# Designing a minibinder against a Dyadobacter nucleotidyltransferase

This site on a nucleotidyltransferase from Dyadobacter asks a binder to handle greasy and charged chemistry side by side. A largely helical surface presents aromatic rings among acidic and basic side chains, with strand and loop residues alongside. A binder has to cover the rings without crowding them or stranding polar groups away from water. No binding measurements enter this account: every structure and every outcome is a prediction.

Target sequence: MKWLENYRAEIESLCSTYKVKTLYAFGSVLTANFTDESDIDLIVDFFDMEVEEYADNYFNFKFALQDLFGRQVDLLEERAKMNPLVRELVNLQKQPVLNHSILP

Starting binder, 88 residues: DDRRERLRRLARIFSILFYLAGQDGDFRDAFEVIARRIRRARDGDVSEEELRVIERLLMKLLERMKKEYPDDGDDFSEILDEFRRELR

Predicted structure:
Amino acid sequence: MKWLENYRAEIESLCSTYKVKTLYAFGSVLTANFTDESDIDLIVDFFDMEVEEYADNYFNFKFALQDLFGRQVDLLEERAKMNPLVRELVNLQKQPVLNHSILP
Amino acid sequence: DDRRERLRRLARIFSILFYLAGQDGDFRDAFEVIARRIRRARDGDVSEEELRVIERLLMKLLERMKKEYPDDGDDFSEILDEFRRELR
């Protein structure tokens, strides 16, 4: 998580721009195994929006994060239909990237 | 102009498909490829050739989704019908 703290202001700005409600990190970024070659694994949930806007917000957020971090971002959606075992494993390790202060 | 309006319609169809099935890992690469092309077309002068590539990719994706989700076929058939109307 400390690596992500270096980008907190920029992440908060992108979340505001793309209507991100919550953002969690999981995977190697939370561990000592995180390297310069590691992808960034995140889970996103968005405020309600028109379906026609959804893909733009998702992909432009993803692409902006990749530009910011200089590496690949695996951006999972909180609403995603996941294998229940995989969902449970992610829930056990995930940590919030944003404090709740971004909520309206 | 006509090309930007066509791009807007294609992006709308793309967003609906992504909302419905974007979480399925089998389609993840296809969604990202199409998203990058739409972003590029929005940022520049959209060409007829680029629009046709996007249309072809969306049609292929929709056909794959119909095969993968036969129980949801009515929803995808409605999207396909809308897509065909936009192609004329």

The binder meets the site mainly through its helices 1 and 2. Each candidate carries one or more substitutions in the binder and is compared with the current lead, the best design up to that point.

## Helix 1 and the target surface from V51 to F59

The first candidate combines S15P with F31I and ranks far worse than the starting design. The model cannot place it reliably on the target. In the current lead, binder S15 hydrogen bonds to the backbone of target V51, E52, Y54 and A55, while binder F31 only grazes target F59. Proline has no hydroxyl and tends to distort a helix, which makes it the likelier cause, although the two substitutions are not separated.

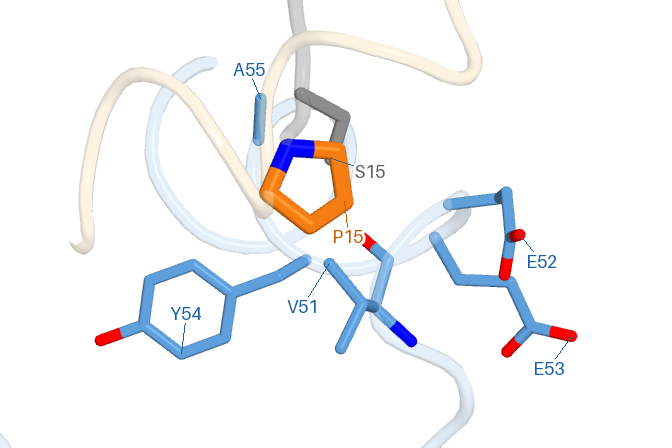
S15P laid onto the earlier design's pose near target V51 to A55, with the old side chain in gray, the new one in orange and target residues in blue. Each close-up shows one of several predicted models, with close polar atoms joined by dashes; the discussion ignores those that don't recur across predictions.

F14W with I16M is a large predicted loss, again without a dependable pose. Binder F14 lies against target A55 and F59, and binder I16 just reaches target V51. The larger tryptophan may not fit between the helices, but a contribution from the methionine cannot be excluded.

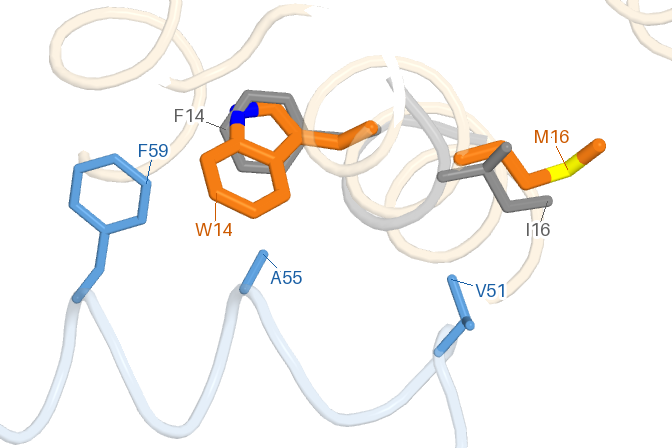
F14W and I16M laid onto the earlier design's pose, with target V51, A55 and F59.

With R12Q and F18W, the binder is far less likely to bind, by the model. Binder R12 rests on target E52, and binder F18 is nestled among target Y54, A55, Y58 and F59. The candidate has no settled pose to inspect. Tryptophan could overfill that aromatic hollow, and glutamine removes a positive charge beside an acid, so either substitution could matter.

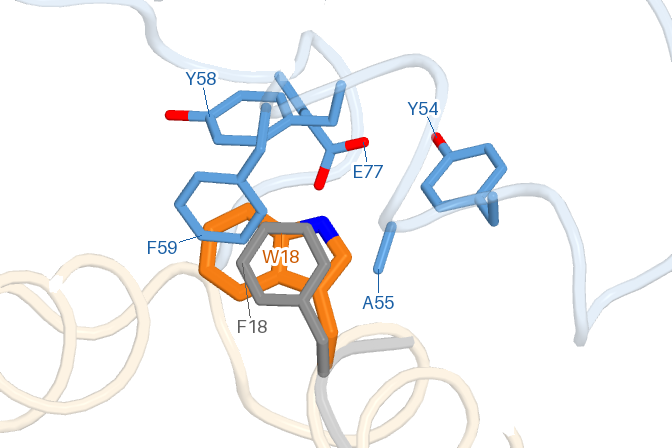
F18W with target Y54, A55, Y58, F59 and E77.

## Charged residues around the site

R28S with R42K is predicted to be tolerated, ranking about level with the current lead, and is not kept. Binder R28 sits close to the like charge of target K62. Serine removes that pairing but makes no steady contact of its own. Lysine at binder position 42 keeps the salt bridge to target D56, suggesting that either basic side chain can serve there.

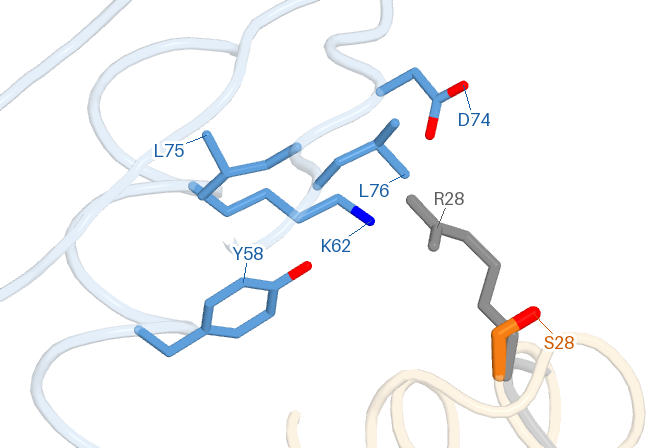
R28S with target Y58, K62, D74, L75 and L76.

The single substitution I16K ranks better and becomes the current lead. Where isoleucine only brushes target V51, lysine lies along both V51 and E52 and forms a salt bridge with E52. The likely explanation is that lysine suits both neighbors, offering a hydrocarbon stem to the valine and a charged tip to the glutamate.

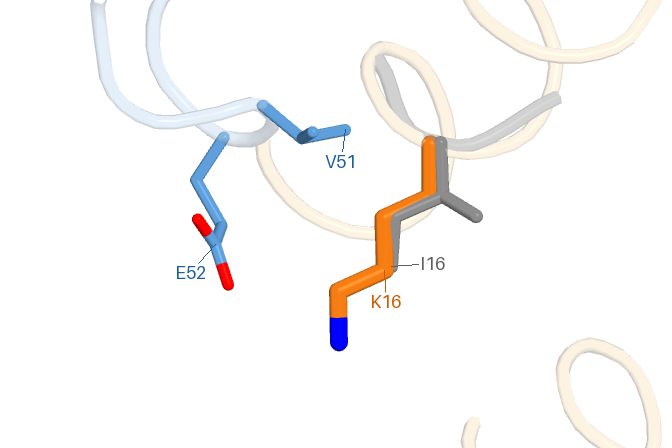
I16K with target V51 and E52.

## The middle of helix 1

S15Y together with R28K is predicted to be severely damaging, and no trustworthy pose emerges. In the current lead, binder R28 forms a salt bridge with target D74, which lysine could in principle preserve. Suspicion falls more on binder position 15. Tyrosine has a hydroxyl, but carries it at the end of a large ring, probably too far out to replace serine against the target backbone.

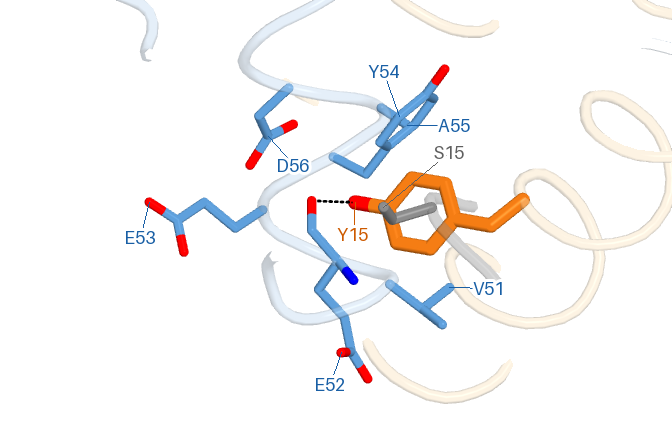
S15Y with the target stretch from V51 to D56.

A candidate pairing S15Y with Y19E is also far inferior by the score, and its placement is uncertain. Besides the backbone bonds of binder S15, it puts at risk the contacts of binder Y19, which covers target V51, Y54 and R79 and makes a backbone hydrogen bond with R79. Both substitutions alter well-connected residues, so their effects cannot be told apart here.

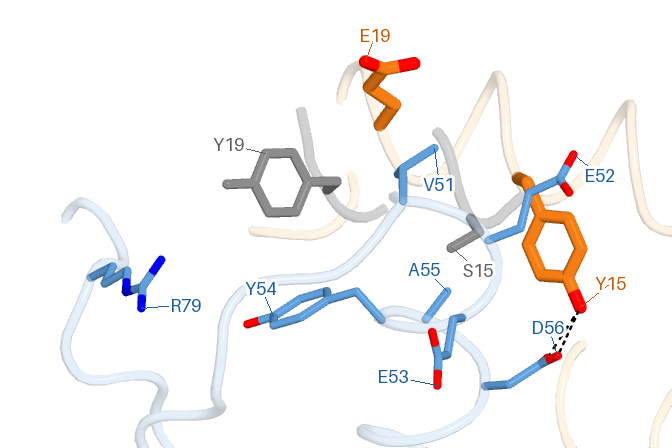
S15Y and Y19E with target V51 to D56 and R79.

F14I plus F18Y gives a large predicted loss. Isoleucine at binder position 14 gives up the contacts with target A55 and F59. Tyrosine at 18 retains the phenylalanine's neighbors and adds a hydrogen bond to target E77, while binder F31 gains target F59 and binder R39 forms a salt bridge with target D67. However, binder K16 loses target V51, and binder Y19 loses both its packing on target Y54 and its bond with R79. The pair may shift helix 1 out of its seat, a cost that new polar contacts do not appear to repay.

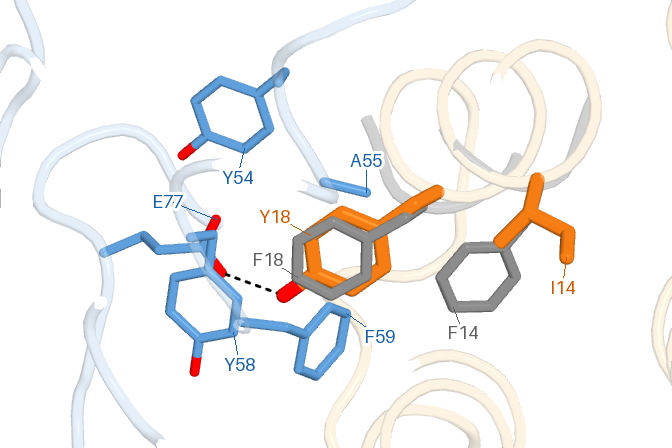
F18Y and F14I with target Y54, A55, Y58, F59 and E77.

## The two helices and the target's F59 and F63

Introducing A35I and R39P makes the candidate rank far worse, with no convincing placement on the target. Binder A35 fits against target F59 and F63, and binder R39 leans on F63. A branched isoleucine may be too bulky for the alanine's space, and proline is likely to disrupt helix 2. Either could account for the result.

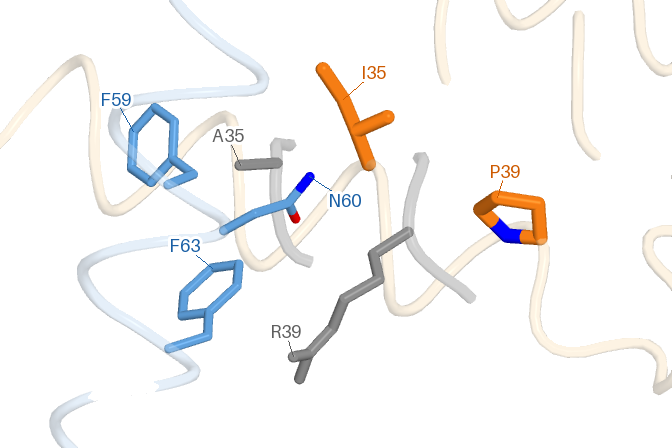
A35I and R39P laid onto the earlier design's pose, with target F59, N60 and F63.

A11S, on helix 1, makes essentially no predicted difference and is not carried forward. Neither alanine nor serine holds a lasting contact with the target. Binder Q23 picks up a contact with target R79, without any evident benefit.

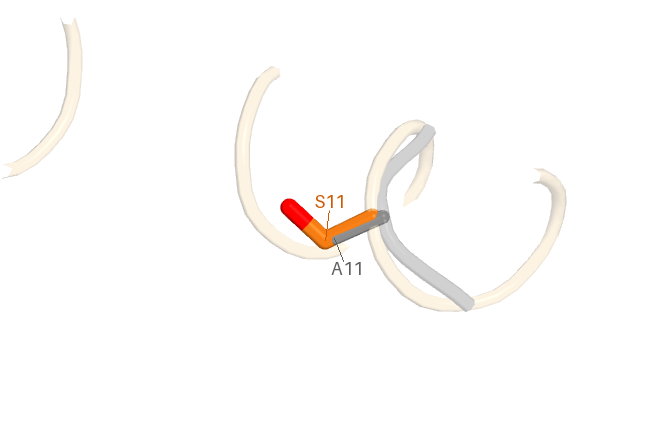
A11S, with no target residue close enough to be drawn.

On its own, A35G is predicted to be highly damaging. Alanine's methyl group touches both target F59 and F63, whereas glycine retains only a faint contact with F59. A new hydrogen bond from binder R39 to target N60 does not compensate. Removing the methyl probably leaves a gap against the rings, and glycine may also loosen the helix. Even a very small side chain can be an important part of an interface.

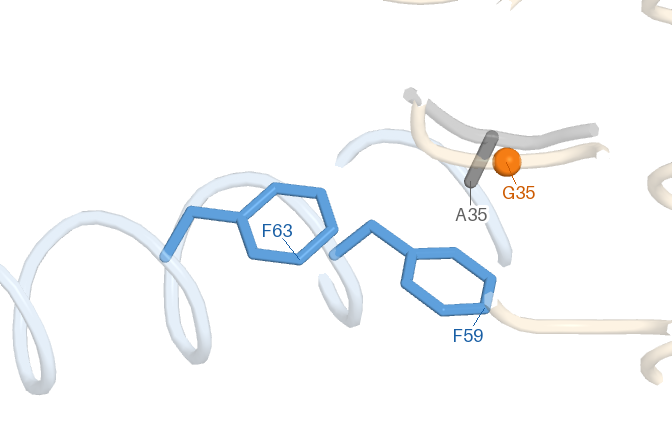
A35G with target F59 and F63.

By the model, S15H with E32Q is much less likely to bind, and the complex has no reliable pose. Histidine puts a ring where binder S15 meets the target backbone. Glutamine removes the charge of binder E32, which forms a salt bridge with target K62 and lies across F59 and F63. Every replacement of S15 has accompanied a large loss, consistent with a tight space, though each has come with a second substitution.

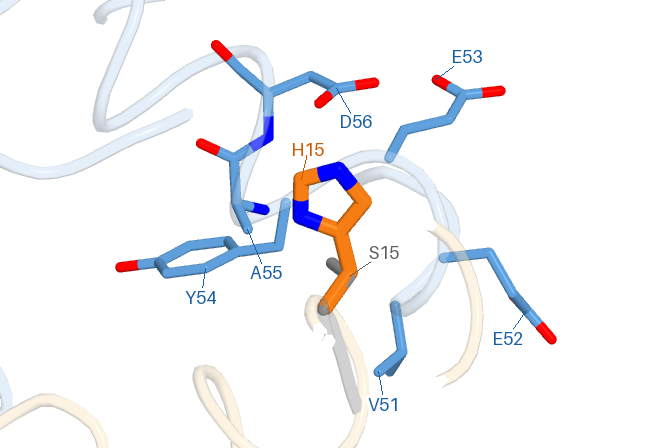
S15H laid onto the earlier design's pose, with target V51 to D56.

E32M with R42K ranks worse than the current lead. Methionine at binder position 32 still covers target F59 and F63 and touches K62, but cannot form the salt bridge. Binder K42 again pairs with target D56. Since R42K appears earlier in a tolerated candidate, the missing charge at 32 is the more plausible cause.

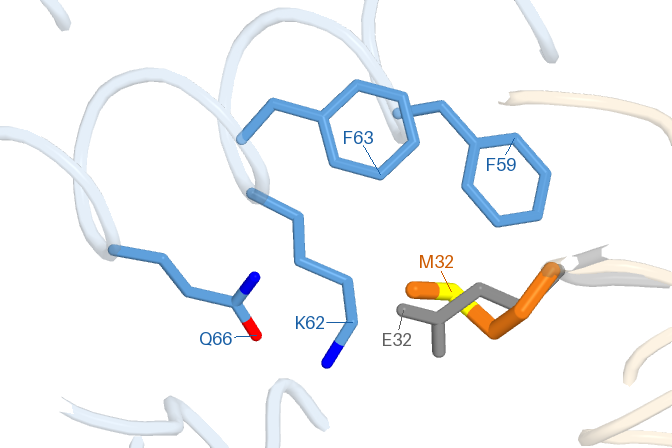
E32M with target F59, K62, F63 and Q66.

## The flanks of the interface and helix 3

R12K with R28Y is a predicted gain, and both substitutions enter the current lead. Binder K12 rests on target E52 much as arginine does. Binder Y28 gives up the arginine's salt bridge with target D74, and instead packs against target Y58 and F59 and hydrogen bonds to Y58 and K62. Binder F31 also settles onto F59. A ring with a polar tip seems well matched to this mixed patch, but Y28 is not tested apart from K12.

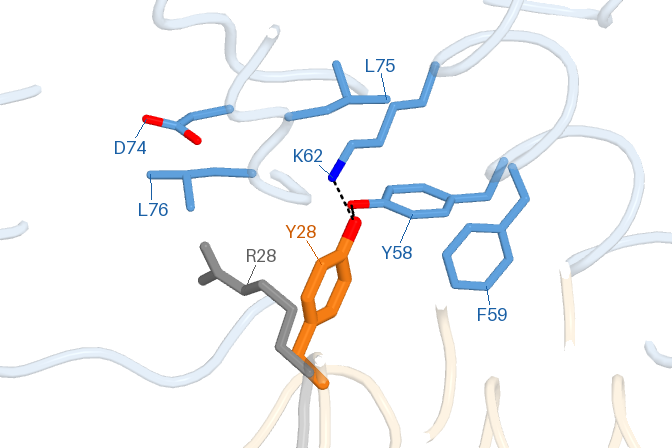
R28Y with target Y58, F59, K62, D74, L75 and L76.

The model finds L58I neutral, so the current lead stands. This binder position is on helix 3, and neither side chain engages the target in any steady way, which fits the lack of change.

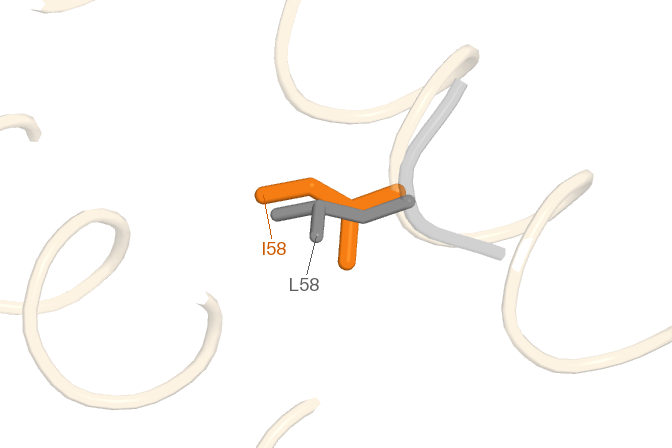
L58I, with no target residue close enough to be drawn.

Y19E, now made alone, ranks far worse. Glutamate keeps only the contact with target V51, losing the tyrosine's packing on Y54 and R79 and the backbone bond with R79. Nearby, binder S15 loses its bond to the backbone of target Y54 and its contact with A55, and binder K16 no longer packs on target E52. The ring therefore seems to help seat this part of helix 1. An acid might look like a good partner for target R79, but no salt bridge appears.

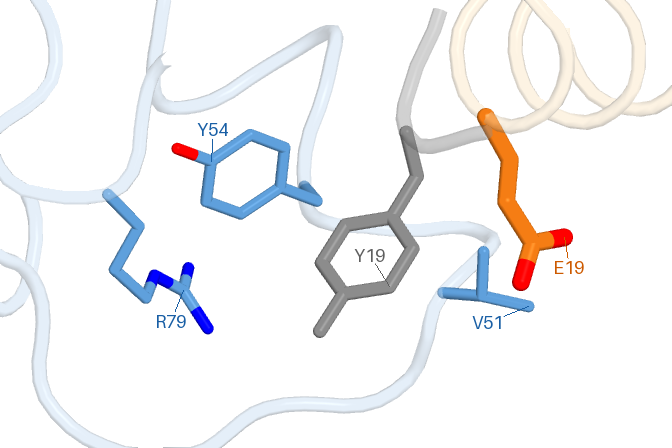
Y19E with target V51, Y54 and R79.

The combination of F14V and R39Q is predicted to be advantageous and becomes the current lead. Both positions actually lose contact: binder V14 no longer reaches target A55 or F59, and binder Q39 only skims target N60 and F63. The additions come at binder Q23, which hydrogen bonds to the backbone of target L75 and E77 and packs against L76. Smaller side chains may let the binder settle toward that strand, though the local contacts do not explain the gain and neither substitution is isolated. A ring at position 14 is evidently dispensable in this setting, so its removal alone is an unlikely explanation for the F14I and F18Y result.

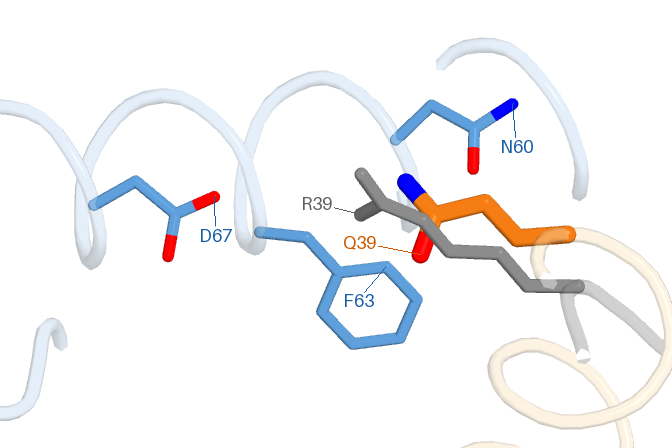
R39Q with target N60, F63 and D67.

## The assembled interface

The best design overall carries R12K, F14V, I16K, R28Y and R39Q. It ranks far better than the starting design, and its interface is predicted with confidence.

Final binder sequence: DDRRERLRRLAKIVSKLFYLAGQDGDFYDAFEVIARRIQRARDGDVSEEELRVIERLLMKLLERMKKEYPDDGDDFSEILDEFRRELR

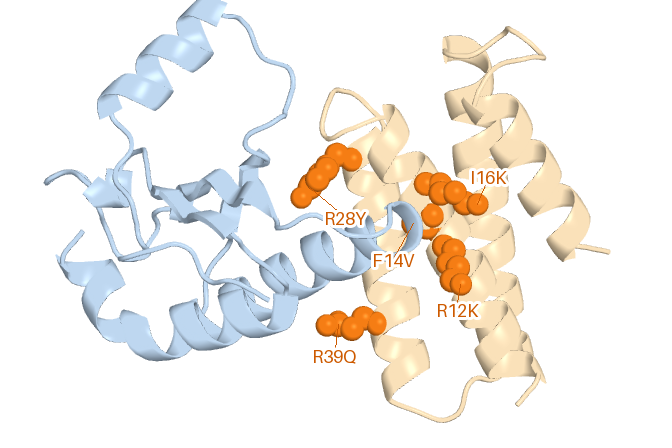
The whole final complex, with the target in pale blue, the binder in pale orange and the side chains that differ from the start as orange spheres.

## What the target wants from a binder

On helix 1, the predictions favor a small hydrogen-bonding serine at binder position 15, against the backbone of target V51, Y54 and A55. They favor phenylalanine at 18 among the target's rings, and tyrosine at 19 across target V51, Y54 and R79. Lysine suits position 16, beside target V51 and E52. Single substitutions support the choices at 16 and 19, while those at 15 and 18 are inferred from pairs.

On helix 2, the favored arrangement covers target F59 and F63 with binder Y28, F31, E32, A35 and R36. Position 35 appears to need alanine's compact methyl group, position 32 an acid for target K62, and position 42 a base for target D56. Tyrosine at 28 and the loop glutamine at 23 add hydrogen bonds around target Y58, K62 and the neighboring strand.

The predictions argue most directly against glycine at binder position 35 and glutamate at 19. With less certainty, they disfavor proline in the contacting helices, rings at 15, tryptophan at 14, larger side chains at 18 or 35, and loss of the charge at 32. Conservative changes at binder positions 11 and 58, which make no steady contact with the target, offer no predicted benefit.